Engineer: The target is the ABC-type transport auxiliary lipoprotein component domain-containing protein from Rhodospirillales.

Target sequence: MTRRLFLQLSAASAASAMLGGCTSFITQAVDNPPALYRLTPKSTFGDGIYPVTWQLVVDQPYAEAAINSQRIALMYTPIQVDYYANANWTDRAPDMIQGLIVESFENSNMISSVGRQSAGLRSDFVLLPEVREFQAEYFESEPPIAHVRVNVKLIKMPDRAIVDNASFEAEIQAAANNMDAIVNAFDEALGKVLKGLVRWTLVTGNLYV

Starting minibinder: RFRVELNSPNGGKLRLTIDANGSSISSSISVDSSSSDDDDDDDDADEDAAMAMFLMMLAMMKLERQQQQ

Predicted structure:
């Protein structure tokens, strides 16, 4: 009589199937991490800028908590911030933007002495950025509009006097309602902001040397 | 207040403004577009020329103000 042995084999097979199911669920969760996106520095700046000899420090950008994260912000209304679930920036947005500002100045080939404060550099000017808008907006329709606004103060050293300020803003509608197209719209918007910011700083700094 | 508006061939608008106050002149540069086209290329010569003229004018206004002070 093999009925007991047959029932025991059936029970063992059922237990193995249950364990396989749990393993598959865990593997699925691990195999679907958030996509990471970065933005690019500006590389082209047009005419009307010239080499400078003064030294520039780009300070840590200020940003509100809604922007100051790796999460990619979105808004369905002007008073509510939400975030994309499966996409992040590669760094906290203000830190990513600071690096892009420094690299965009370098790419202009008009200034050889630009960097972050962390190196202990003496400087002629400090550029103090504030990230005021950095989100995808669904206010009017889909696809969303990438809205980037960066305000800057130009600070003359060593006295730390604010000698000038400007605001740079771009609104670029995404080509489609998917994350790649939305990030491309952010990149174009930031590129226009970076272009204006670099050009303004190079021209304006010369007024206060 | 001084304001200039240019229409981009790609459907966007370039808005340049100058606001003057006491000891400083501030500026605002806004660009609107109907869609994302290109983010690494500088393919709008009219925007670049308008920006260059704007920055030159802004610099001249600030130099004039410094001479008065």

Analyst: All structures and binding effects here are computational predictions, with no experimental measurements behind them.

Engineer: The first design is I25L, in the binder's third strand. The starting binder has no reliable placement on the target, so Ile25 has no known partners. Does I25L disrupt association?

Analyst: No, predicted association is essentially unaffected. Exchanging similar hydrophobic side chains leaves the placement uncertain, and the start remains the best design so far.

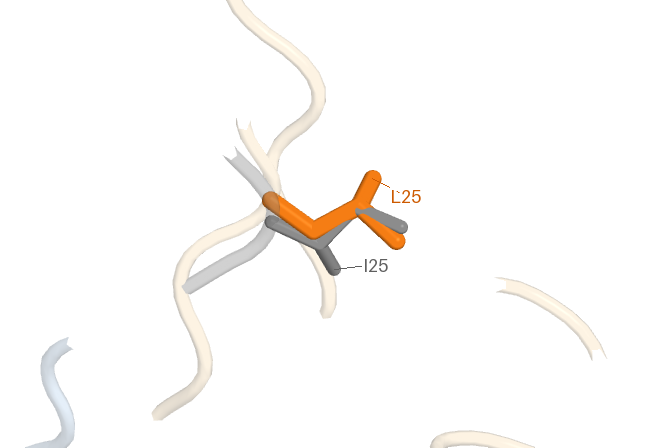
I25L, with no target residue near enough to draw; close-ups show the old side chain in gray, the new one in orange and target residues in blue. The close-ups each come from a single predicted structure, whose polar contacts are dashed; the description keeps to bonds found in a majority of the models.

Engineer: Say whether D38E, at a binder loop position with no established contacts, raises binding.

Analyst: It doesn't; predicted binding is flat. Glutamate keeps the charge and adds a little reach, but no dependable interface appears. It isn't kept.

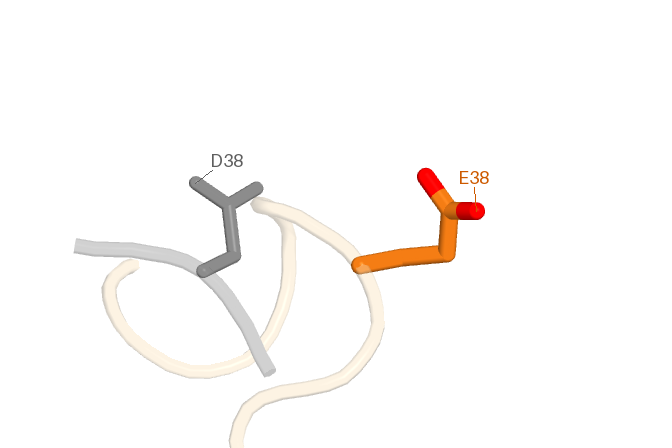
D38E, with the old binder laid onto the new pose and no target residue near enough to draw.

Engineer: What do S28D and S34K together do to affinity? Both serines are in the third strand, without known partners.

Analyst: Nothing meaningful; predicted affinity holds steady. With the added charges the binder still finds no definite position, and both are dropped.

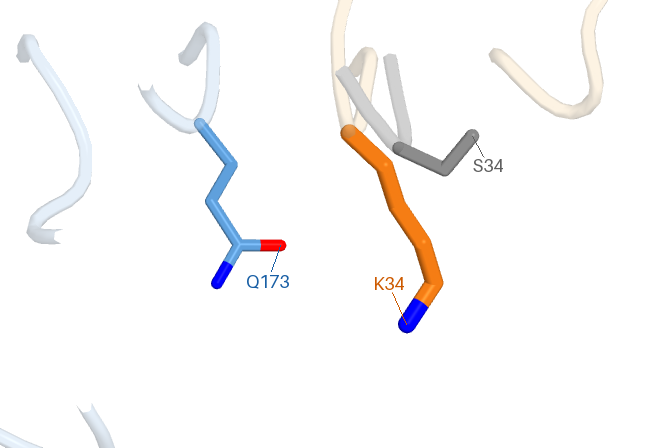
S34K, shown with target Gln173.

Engineer: How would you describe the impact of V31R? Val31 is in the same strand, also without assignable contacts.

Analyst: Negligible, most likely. The long, positive side chain yields no trustworthy model of the complex, so we stay with the start.

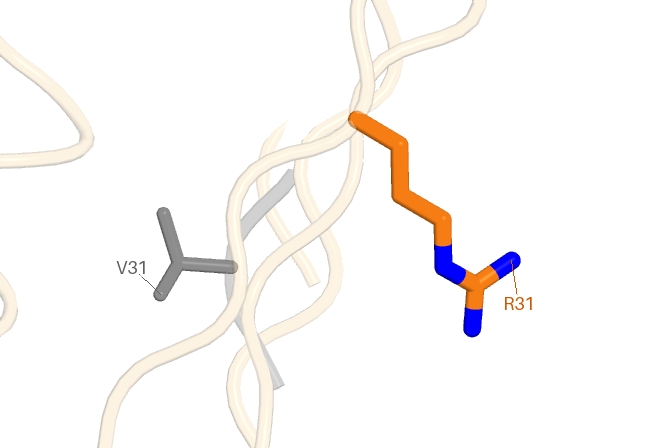
V31R, with the old binder laid onto the new pose and no target residue near enough to draw.

Engineer: Asp48, in the binder's helix, has no established partner either. Does D48K disrupt association?

Analyst: Yes, predicted association is disrupted, and the mutation is dropped. Reversing the charge may be unfavorable, but neither version docks convincingly, so contacts can't explain it.

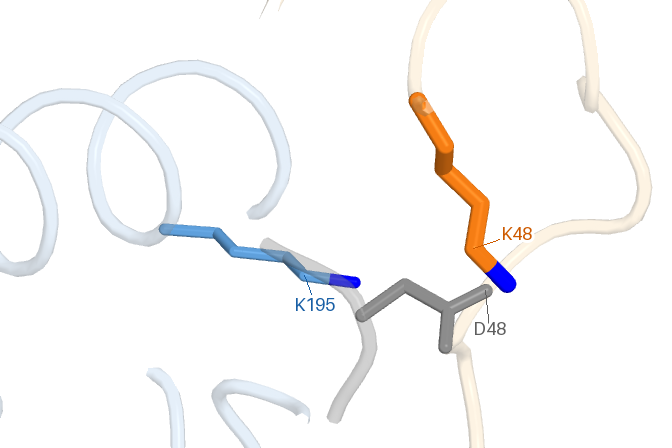
D48K, with the old binder laid onto the new pose, shown with target Lys195.

Engineer: Back at Val31, still without known contacts, say whether V31F raises binding.

Analyst: It does, by a large predicted margin, making this the best design so far. The binder now has a defined position. Phe31's backbone hydrogen-bonds to target Glu169 and Glu171, pairing strand with strand, while its side chain rests against Ile172 and Lys192. Valine and arginine have the same backbone groups, so I infer that the broad hydrophobic ring anchors the pairing.

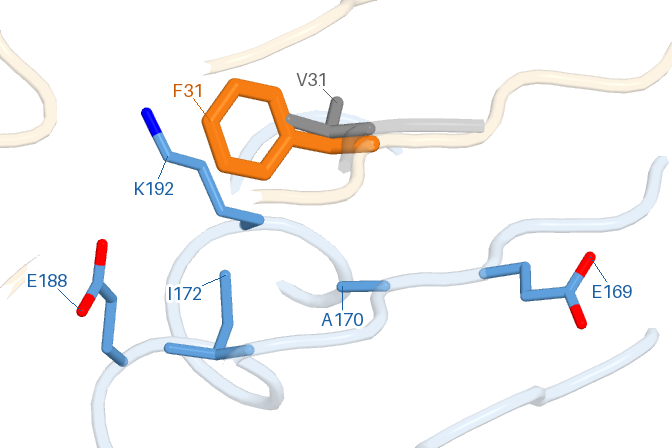
V31F, shown with target Glu169, Ala170, Ile172, Glu188 and Lys192.

Engineer: Next come S30Y and D48W together. Binder Ser30 lies against target Glu169. Asp48 touches target Gly46, forms salt bridges with Lys195 and Arg199, and has a backbone hydrogen bond to Arg199. What does the pair do to affinity?

Analyst: It lowers predicted affinity sharply, and neither is kept. The binder's placement becomes uncertain again. Tryptophan can't replace an acid's salt bridges, and a preference for negative charge would also fit D48K. But Tyr30 arrives with it, so the blame can't be divided.

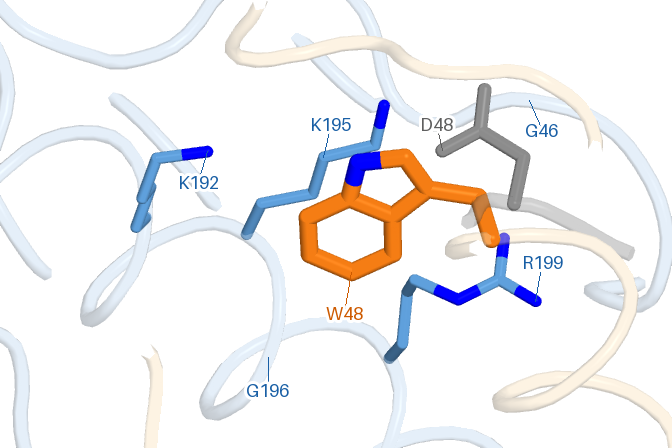
D48W, shown with target Gly46, Lys192, Lys195, Gly196 and Arg199.

Engineer: Further along the binder's helix, Lys62 touches target Leu207 and forms a salt bridge with Asp164. How would you describe the impact of K62H?

Analyst: Positive, most likely, and it joins Phe31 in the best design so far. His62 hydrogen-bonds to Asp164 and Tyr208 and nestles against both and Leu207. Elsewhere, binder Ser27 gains backbone pairing with target Asn165 and contact with Ala166, while binder Met51 meets target Gly196. A compact polar ring seems to suit this partly hydrophobic site well enough to outweigh the lost salt bridge.

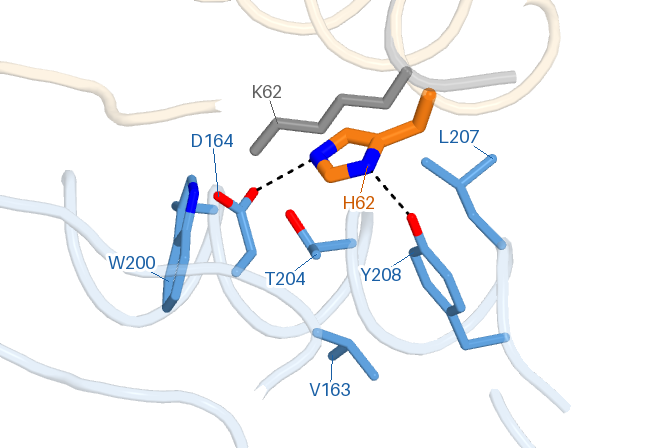
K62H, shown with target Val163, Asp164, Trp200, Thr204, Leu207 and Tyr208.

Engineer: Binder Ile25 now has a backbone hydrogen bond to target Asn165. Does I25Q disrupt association?

Analyst: Yes, predicted association is badly disrupted, so Ile25 stays. Gln25 makes no lasting target contact. Binder Ser27, Phe31 and His62 also lose their packing against target Ala166, Ile172 and Asp164, respectively. Perhaps a hydrophobic side chain here holds the binder's strand in shape.

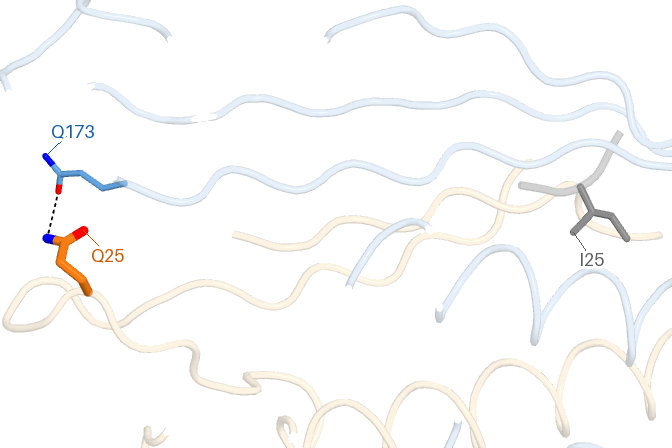
I25Q, with the old binder laid onto the new pose, shown with target Gln173.

Engineer: Ser33, in the binder's strand, pairs backbone to backbone with target Glu171 and Gln173. Say whether S33G raises binding.

Analyst: It does in the prediction, and Gly33 enters the best design so far. The same pairing survives, and binder Ser35 gains a backbone bond to target Gln173, contact with Ala174 and a hydrogen bond to Glu188. Glycine's small size and flexibility may let the chain settle further along the target.

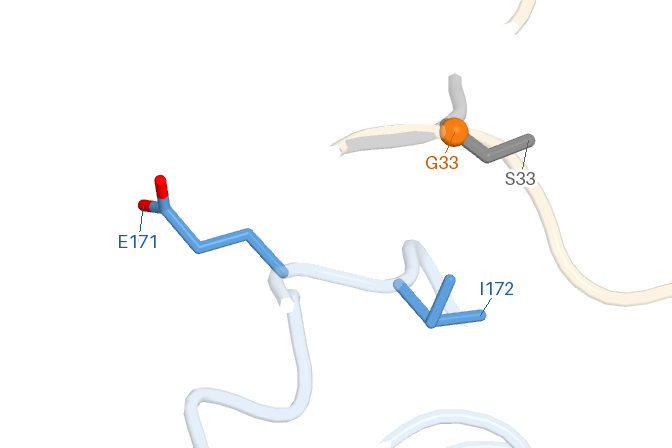
S33G, shown with target Glu171 and Ile172.

Engineer: What does I25R do to affinity? Ile25 still makes its backbone bond to target Asn165.

Analyst: It lowers predicted affinity greatly and is dropped. Arg25 keeps that bond and even adds a salt bridge to target Asp164. However, binder His62 loses its packing against Asp164, Leu63 against Leu207, and Asp32 against Glu171. Arginine may crowd the nearby helix. Taken with glutamine, it suggests that long polar side chains fit poorly here. Leucine was neutral, though in a binder with no defined interface.

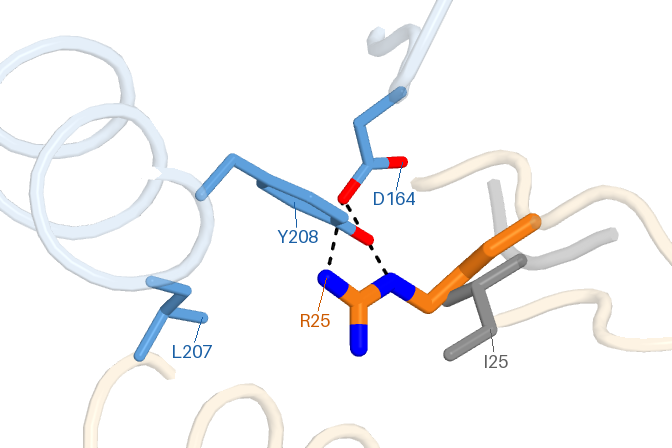
I25R, shown with target Asp164, Leu207 and Tyr208.

Engineer: How would you describe the impact of M57I? Met57 is in the binder's helix and has no persistent target contact.

Analyst: Negligible, most likely. Ile57 doesn't engage the target either, which probably explains it. Binder Asp41 gains a backbone hydrogen bond to target Lys192 without a clear predicted benefit, and Met57 stays.

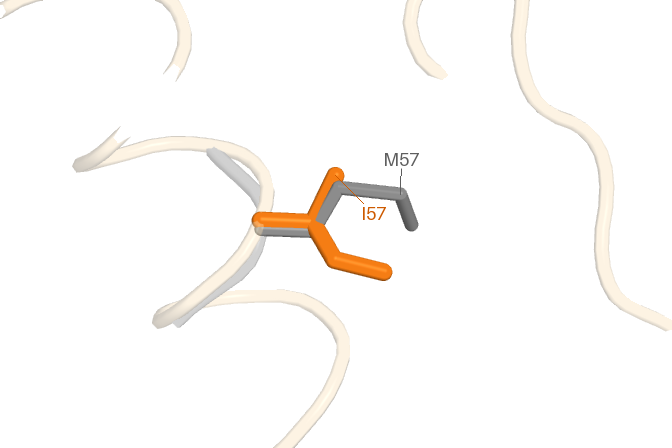
M57I, with no target residue near enough to draw.

Engineer: Ser26, in the binder's strand, only grazes target Asp164 and Asn165. Does S26N disrupt association?

Analyst: No, predicted association is about the same. Asn26 hydrogen-bonds to Asn165, but Ile25 loses its backbone bond to that residue. The two effects may cancel, and the mutation isn't kept.

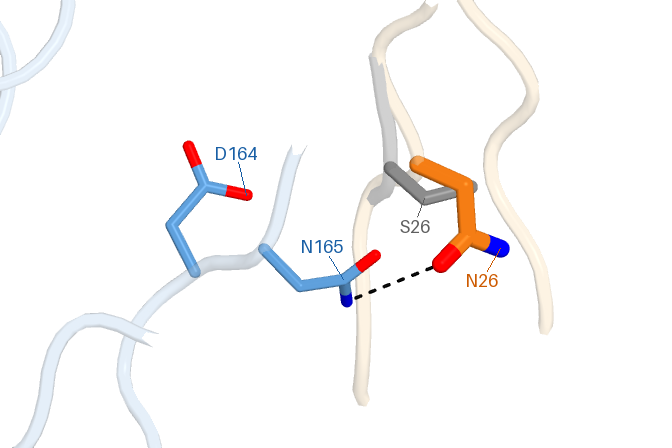
S26N, shown with target Asp164 and Asn165.

Engineer: Say whether S35D raises binding. Ser35, in the binder's loop, pairs with the backbone of target Gln173, touches Ala174 and Ala185, and hydrogen-bonds to Glu188.

Analyst: It doesn't; it lowers predicted binding, so serine stays. Asp35 merely brushes target Ile172 and Gln173. Binder Ile25 also loses its bond to Asn165, and Met51 its contact with Gly196. Serine's hydroxyl can donate a hydrogen bond to Glu188, whereas aspartate is probably repelled.

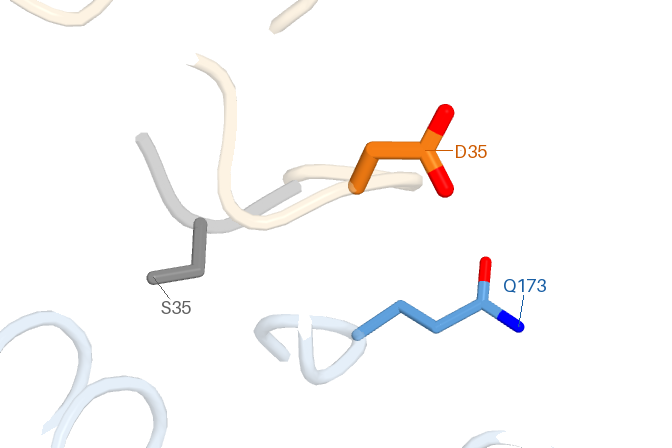
S35D, with the old binder laid onto the new pose, shown with target Gln173.

Engineer: What do S30R and S34K together do to affinity? Binder Ser30 rests against target Glu169, and Ser34 lightly touches Ile172, Gln173 and Glu188.

Analyst: They raise predicted affinity, and both join the best design so far. Arg30 keeps the contact with Glu169 and adds a salt bridge. Lys34 remains as peripheral as serine, and binder Asp32 stops packing against target Glu171. Positive charge plausibly complements this acidic stretch. The salt bridge is the visible gain, but neither mutation appears alone, so neither can take the credit.

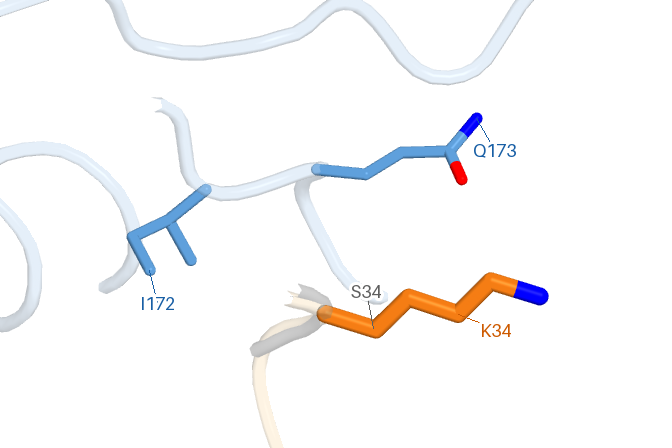
S34K, shown with target Ile172 and Gln173.

Engineer: How would you describe the impact of S24R? Ser24, in the binder's strand, has no stable target contact.

Analyst: Negligible, most likely. Arg24 only skims target Asn165, apparently too little to matter, and isn't kept.

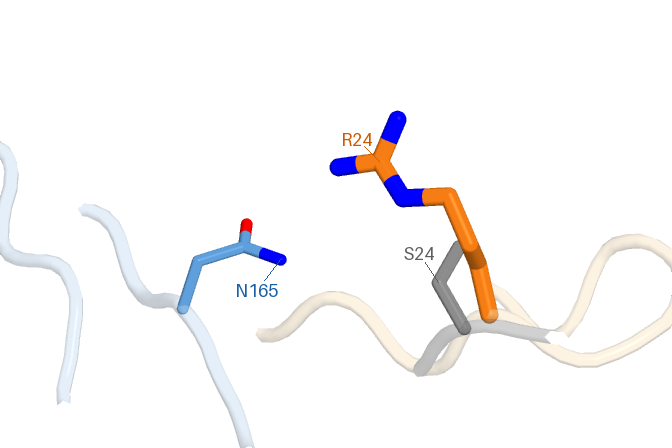
S24R, shown with target Asn165.

Engineer: Which design is best overall?

Analyst: The one carrying S30R, V31F, S33G, S34K and K62H. It is predicted to bind far better than the start, with a confidently modelled interface.

Final sequence: RFRVELNSPNGGKLRLTIDANGSSISSSIRFDGKSSDDDDDDDDADEDAAMAMFLMMLAMMHLERQQQQ

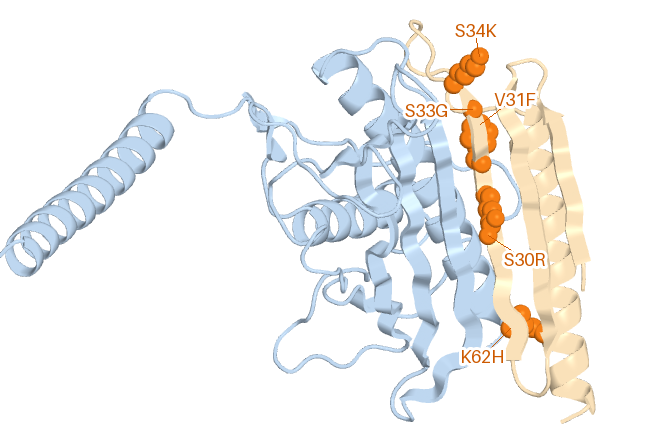
The final complex, with the target pale blue, the binder pale orange and side chains that differ from the start as orange spheres.

Engineer: What does this target want from a binder?

Analyst: The predictions favor a strand that pairs with the target's backbone from Asn165 to Gln173, through binder positions 25, 27, 29, 31, 33 and 35. They favor hydrophobic isoleucine at 25, an aromatic ring at 31 against target Ile172 and Lys192, glycine at 33, and a small hydrogen-bond donor at 35 for target Glu188. Positive charges at 30 and 34 are favored as a pair.

On the binder's helix, they favor histidine at 62, among target Asp164, Leu207 and Tyr208. In the model, acidic binder residues 43, 47 and 48 meet the target's basic Lys42, Lys192, Lys195 and Arg199. Hydrophobic Met51, Leu55, Ala59 and Leu63 cover the target's helix from Gly196 to Leu207. Apart from 48, the case for these acidic and hydrophobic positions rests on contacts alone.

The predictions argue against long polar side chains at 25, an acid at 35, lysine at 48, and the combination of bulky aromatics at 30 and 48. They also warn against gaining a salt bridge at the expense of the surrounding packing.